The target is an acylphosphatase from Bacteroidota, a small enzyme that hydrolyses acyl phosphates. The site considered here consists mainly of two loops, together with neighbouring residues from strands and a helix.

The target sequence is: MTDFKAYRIKVLGKVQGVFFRKHTQEKATVLGLVGTVENLKDGSVLINAEGEETALSNLLNWCYEGSPASVVSDVKHEEIKSVGYSSFSIKR

The starting design, a helical minibinder of 92 residues, is: MLSPEKRIRVTEEFQKILKEQAPEVIKNLSPEELEEIKRETGDDEGEFLFLLLQRHPEYFDMPEILKELEKNLDGVSLEEILLMVKIWMRQQ

Structure prediction before any mutation:
């Protein structure tokens, strides 16, 4: 039995305007994760992801790389209660 | 390979130049295609500009873009500029 968990991940840097959300959706989908990704007004990207803990860790590690044109300066995360998303989508 | 600083500078300057050419490029699109591109990129102007370039490079003046990039990016070589351009052209 794998642990089902949820992470809120905030990605800092030059991460908007660089297809970060599209690449996040692609990566999360391959990992079998559900949730959302969105641009925040402070210039960061916010990810809510749920699924198997190993897949969440893989997504978190990928965030330090980011999309090809991005420059990631920091990645922050916390465990949260799951919401029950049915797919991984780009919000707004 | 490029330093984070150089990647940011090239990306921002590239977006600026694309924005200057975009009005003429948009004139060549059907309303339906323009709405599709807007839907895919949402409110992110930078992603809109790069997606427009990716879908229709033939409508942009690439020699002028490269000329302006080289002119405006002191301390960034043409080889480094071309590397970033290749990254942006492959992000689909």
């Amino acid at each position: 039995m794998t642990d089902f968990k949820a992470y809120r991940i905030k990605v800092l840097g030059k991460v908007q305007g660089v297809f970060f959300r599209k690449h996040t959706q692609e990566k999360a989908t391959v990992l079998g994760l559900v949730g959302t990704v969105e641009n925040l007004k402070d210039g960061s990207v916010l990810i809510n992801a749920e699924g198997e803990e190993t897949a969440l860790s893989n997504l978190l590690n990928w965030c330090y790389e980011g999309s090809p044109a991005s420059v990631v300066s920091d990645v922050k995360h916390e465990e949260i209660k799951s919401v029950g998303y049915s797919s991984f989508s780009i919000k707004r | 390979m490029l330093s984070p600083e150089k990647r940011i500078r090239v990306t921002e300057e590239f977006q600026k130049i694309l924005k200057e050419q975009a009005p003429e490029v948009i004139k060549n699109l059907s309303p339906e295609e323009l709405e599709e591109i807007k839907r895919e990129t949402g409110d992110d102007e930078g992603e809109f500009l790069f997606l427009l370039l990716q879908r229709h490079p033939e409508y942009f003046d690439m020699p002028e873009i490269l000329k302006e990039l080289e002119k405006n990016l002191d301390g960034v070589s043409l080889e480094e500029i071309l590397l970033m351009v290749k990254i942006w052209m492959r992000q689909q």

All structures and binding outcomes here are computational predictions, and none comes from an assay. Each candidate makes one swap in the parent sequence, meaning the best binder so far.

The first swap, Glu12Asp, probably improves binding. Glu12, in the binder's first helix, only grazes target Lys14, whereas aspartate forms a salt bridge with it. The charge is the same, so the likely advantage is that a side chain one carbon shorter places it better. Asp12 is carried forward.

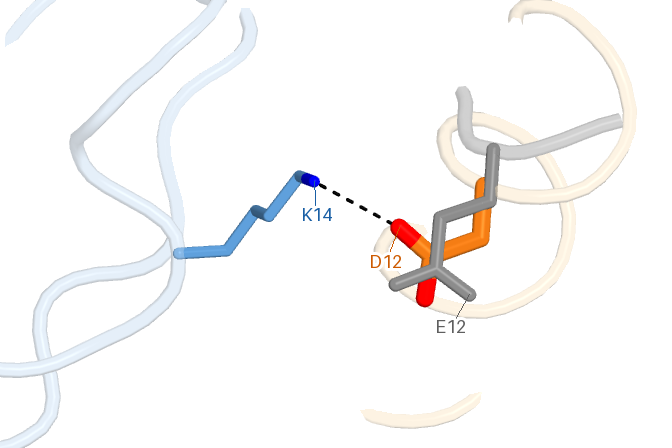
Glu12Asp beside target Lys14, with the old side chain in gray, the new one in orange and the target in blue. Throughout, dashed lines are the polar contacts of just the one model drawn; the text follows the consensus of the predictions, so the two can differ.

When Gln91Val is applied, binding should stay about the same. Gln91, in a loop at the binder's end, brushes target Phe19, His23 and Pro68, while valine makes no lasting contact. Such light contacts seem to cost little when lost. The parent sequence keeps Gln91.

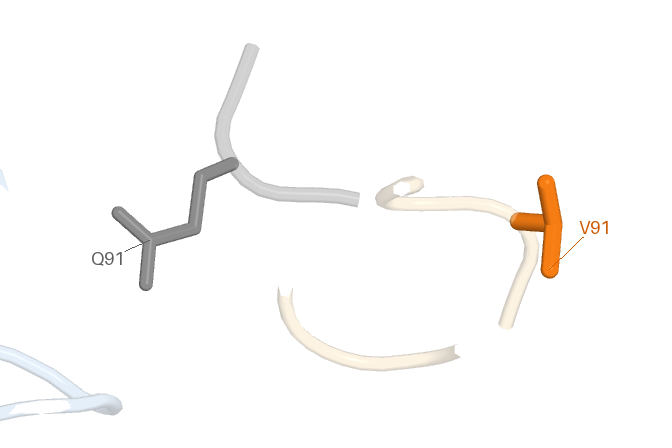
Gln91Val, with the old binder laid onto the new pose and no target residue near enough to draw.

Candidate 3, Glu47Leu: predicted binding deteriorates sharply versus the parent sequence. Glu47, in the binder's third helix, lies against target Gly17 and Phe19, hydrogen-bonds to the Phe19 backbone and forms a salt bridge with target Arg21. With leucine, no reliable bound arrangement emerges. A hydrocarbon side chain can supply neither polar interaction, which plausibly explains the loss. Glu47 stays.

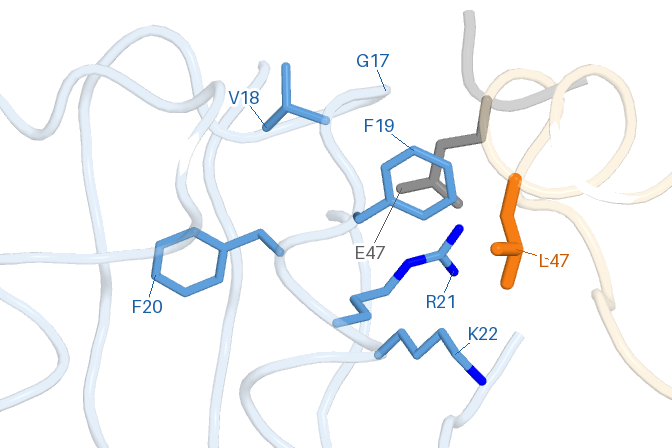
Glu47Leu beside the target stretch from Gly17 to Lys22.

Glu47Arg probably impairs binding severely. Again the binder cannot be placed on the target with confidence. Arginine is polar, but it cannot accept a hydrogen bond as a carboxylate does, and it would bring a positive charge near target Arg21. Polarity alone is apparently not enough, and the swap is dropped.

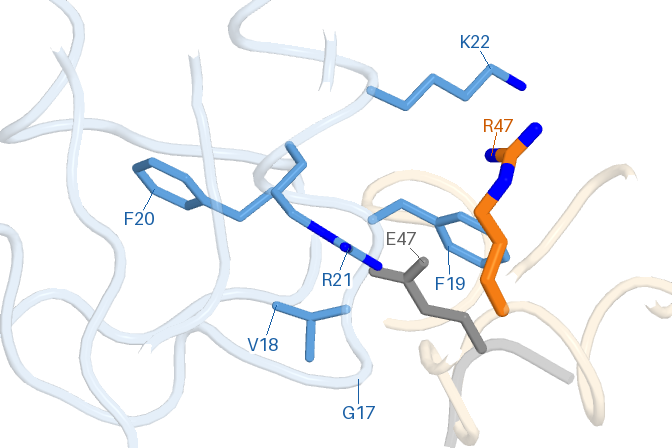
Glu47Arg laid onto the earlier design's pose, beside target Gly17 to Lys22.

When Ile8Met is applied, the hold on the target should weaken. Ile8, in the binder's first helix, rests against both Lys14 and Val71 of the target, but methionine keeps only the Lys14 contact. A flexible, unbranched chain seems to fill this spot less well than a compact, branched one. Ile8 is retained.

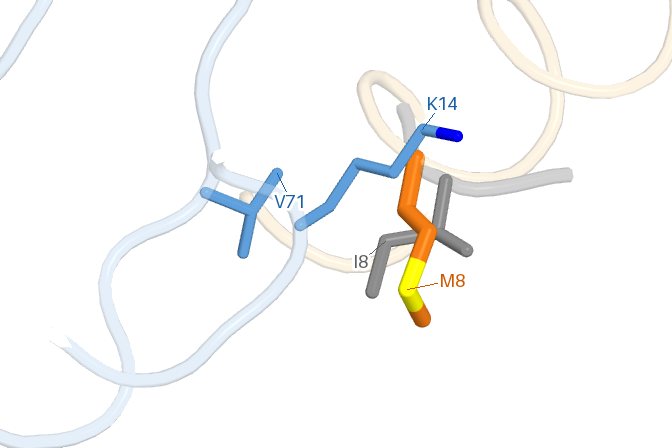
Ile8Met with target Lys14 and Val71.

Candidate 6, Arg7Lys: predicted binding improves over the parent sequence. Arg7, also in the binder's first helix, leans on target Val71. Lysine keeps that contact, adds one with target Ala69 and hydrogen-bonds to the backbone of target Pro68 and Ser70. Its small ammonium group likely fits among this loop's carbonyl oxygens better than the broad guanidinium of arginine. Lys7 joins Asp12 in the parent sequence.

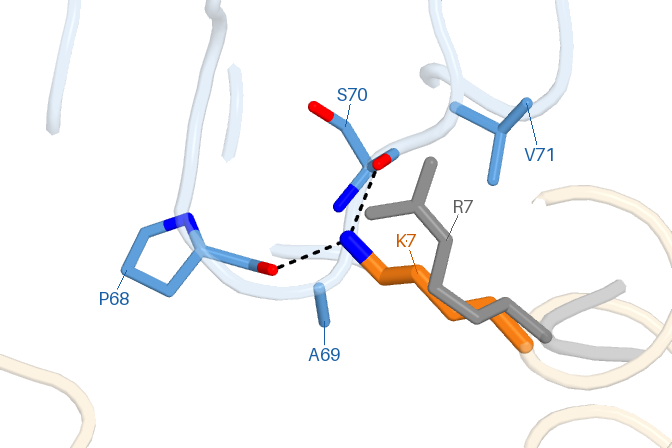
Arg7Lys with target Pro68, Ala69, Ser70 and Val71.

Asp44Asn probably impairs binding. From a binder loop, Asp44 makes three polar links to the target: hydrogen bonds to the Gly17 backbone and to Asn39, and a salt bridge with Arg21. Asparagine only skims these residues and target Gln16. Since the two side chains are similar in shape, the carboxylate appears to be what matters. A new salt bridge between binder Glu40 and target Lys22 does not make up the difference, and Asp44 stays.

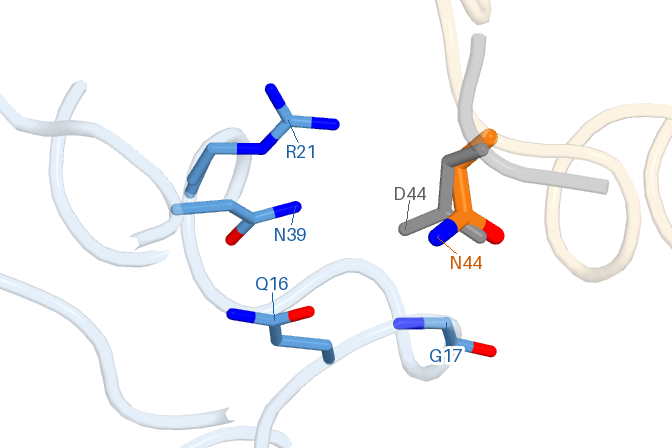
Asp44Asn with target Gln16, Gly17, Arg21 and Asn39.

When Glu47Asp is applied, binding should strengthen. Aspartate preserves glutamate's contacts with target Gly17, Phe19 and Arg21 and adds a hydrogen bond to the backbone of target Val18. The shorter chain presumably seats the carboxylate where consecutive backbone NH groups can reach it. Binder Asp44 loses its own salt bridge with Arg21, yet the balance is favorable, and Asp47 is carried forward.

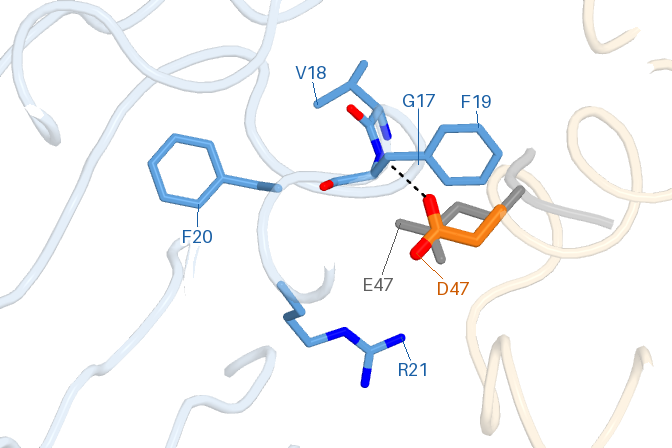
Glu47Asp beside the target stretch from Gly17 to Arg21.

Candidate 9, Asp12Glu: predicted binding deteriorates versus the parent sequence. Restoring glutamate reduces the salt bridge with target Lys14 to a faint contact. Binder Gln15 gains a hydrogen bond to the backbone of target Gly17, but this does not compensate. The preference for the shorter acid thus holds with Lys7 and Asp47 present, and Asp12 remains.

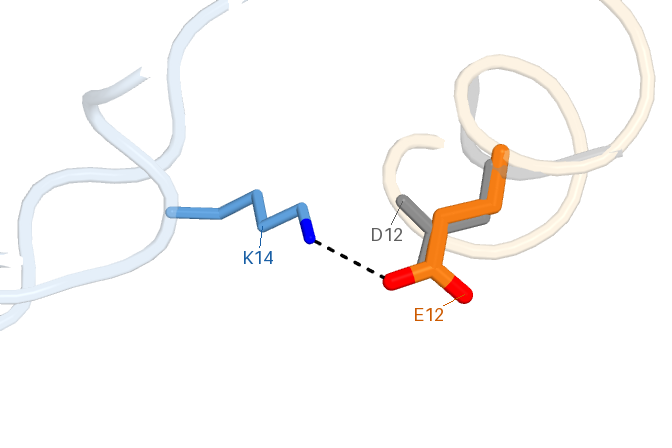
Asp12Glu with target Lys14.

Ile8Glu probably impairs binding by a wide margin. Glutamate lies against target Lys14 without forming a salt bridge, and the contact with target Val71 is lost. Putting a charge where a hydrophobic group sat likely carries a desolvation cost, which would explain why it fares worse than methionine did. The hydrogen bond from binder Gln15 to target Gly17 appears here too, but the swap is discarded.

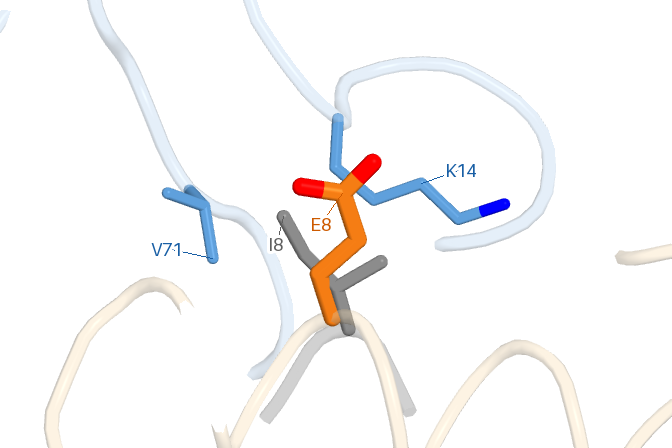
Ile8Glu with target Lys14 and Val71.

When Ile8Val is applied, binding should persist essentially unchanged. Valine touches target Lys14 and Val71 just as isoleucine does. Both branch at the beta carbon, suggesting that this shape matters more than isoleucine's extra carbon. The backbone of binder Gln92 gains a hydrogen bond to target Lys22, with no evident benefit. The parent sequence keeps Ile8.

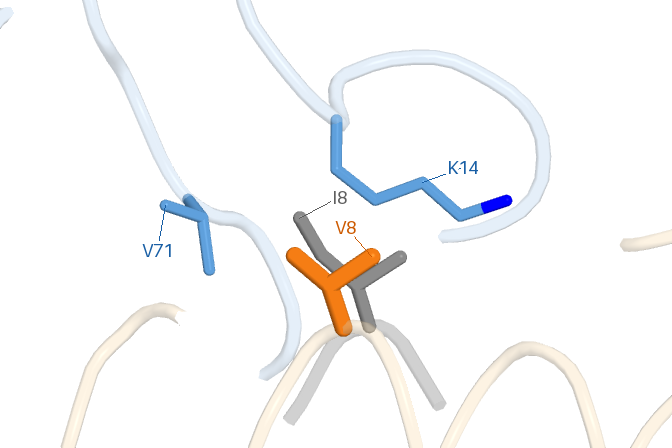
Ile8Val with target Lys14 and Val71.

Candidate 12, Trp88Phe: predicted binding improves over the parent sequence. Trp88, in the binder's fifth helix, sits against target Val18, Phe19 and Ala69, while phenylalanine touches only Val18 and Ala69. The contacts do not explain the gain, though the smaller ring may settle more easily on this hydrophobic patch. Phe88 is carried forward.

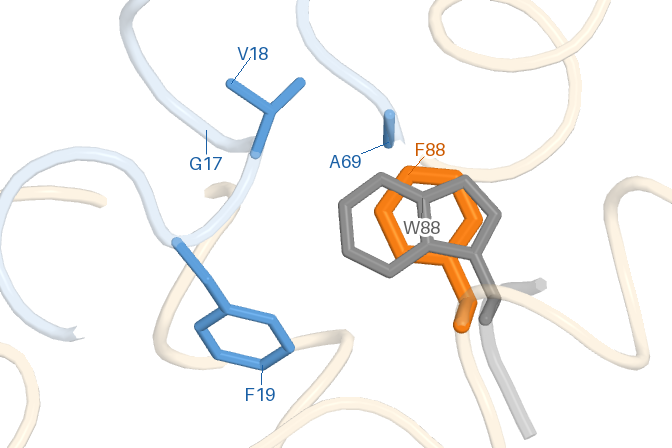
Trp88Phe with target Gly17, Val18, Phe19 and Ala69.

Ile8Phe probably impairs binding. The ring still reaches target Lys14 and Val71, but binder Pro4, one helical turn away, loses its contact with Val71. The extra bulk may nudge the start of the helix off the target. Notice that a swap can keep its own contacts while disturbing a neighbour's. Ile8 stays.

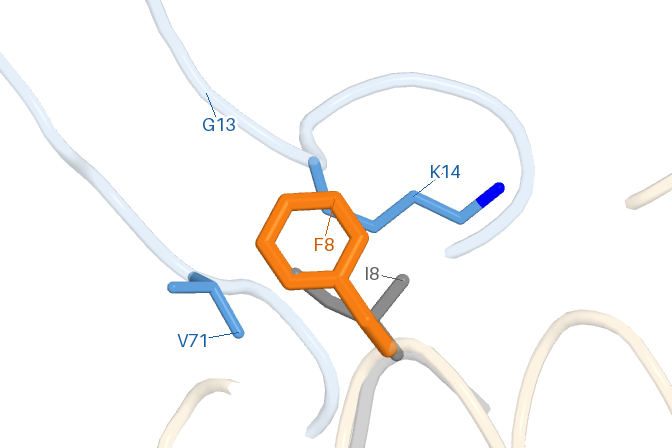
Ile8Phe with target Gly13, Lys14 and Val71.

When Phe50Trp is applied, binding should weaken. Phe50, in the binder's third helix, rests on target Phe19. Tryptophan keeps that contact, and both it and binder Gln15 gain hydrogen bonds to the backbone of target Gly17. However, binder Phe88 loses touch with target Val18. The larger ring may disturb hydrophobic packing that is worth more than the added bonds. Phe50 is retained.

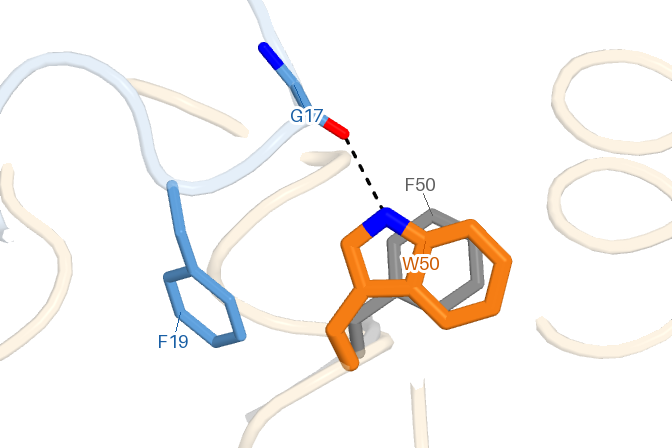
Phe50Trp with target Gly17 and Phe19.

Candidate 15, Gln91Leu: predicted binding holds steady versus the parent sequence. Binder Gln91 now lies against target Phe19, whereas leucine finds no stable partner. Elsewhere, binder Gln15 gains its hydrogen bond to target Gly17, and binder Lys7 loses contact with target Ala69. As with valine, the result suggests that position 91 contributes little. Gln91 stays.

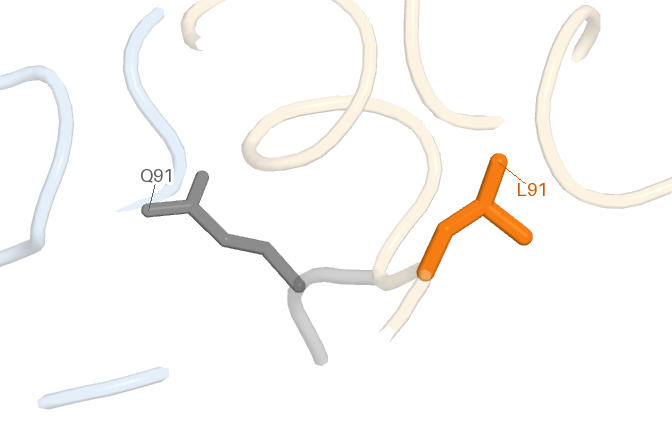
Gln91Leu, with the old binder laid onto the new pose and no target residue near enough to draw.

Phe88Met probably makes no difference to binding. Methionine keeps the contact with target Ala69 and trades target Val18 for Phe19. A flexible hydrophobic chain seems to cover this patch about as well as the phenyl ring. Phe88 is kept.

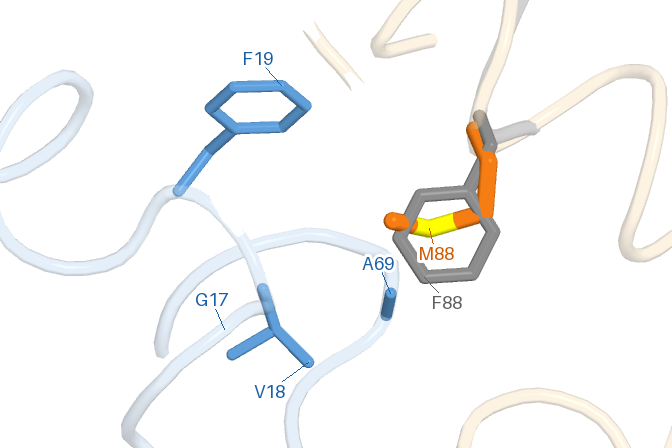
Phe88Met with target Gly17, Val18, Phe19 and Ala69.

The best design overall is candidate 12, which combines Arg7Lys, Glu12Asp, Glu47Asp and Trp88Phe. It is predicted to bind far better than the starting design, and its interface is modelled with confidence.

Its sequence is: MLSPEKKIRVTDEFQKILKEQAPEVIKNLSPEELEEIKRETGDDEGDFLFLLLQRHPEYFDMPEILKELEKNLDGVSLEEILLMVKIFMRQQ

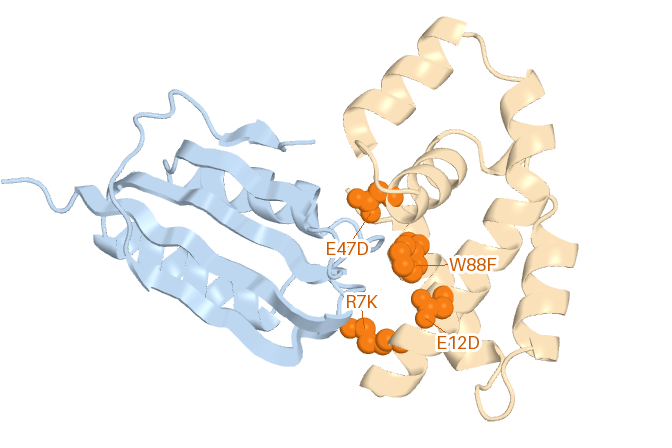
The whole final complex, with the target in pale blue, the binder in pale orange and the side chains that differ from the start as orange spheres.

Against this target, the predictions favor, above all, an acid at binder position 47, preferably aspartate, to engage the backbone of target Val18 and Phe19 and the charge of Arg21. They also favor aspartate at position 44, facing target Gly17 and Asn39, and at position 12, facing target Lys14. Lysine at position 7 suits the backbone of target Pro68 and Ser70.

Around these polar anchors, the predictions favor hydrophobic side chains of moderate size: isoleucine or valine at binder position 8 against target Lys14 and Val71, phenylalanine at 50 against target Phe19, and phenylalanine or methionine at 88 near target Ala69. Position 91 tolerates both replacements tried. The choices most to avoid are leucine or arginine at 47 and glutamate at 8. The predictions also count against asparagine at 44, methionine or phenylalanine at 8, and tryptophan at 50 or 88, even where that larger ring reaches more of the target.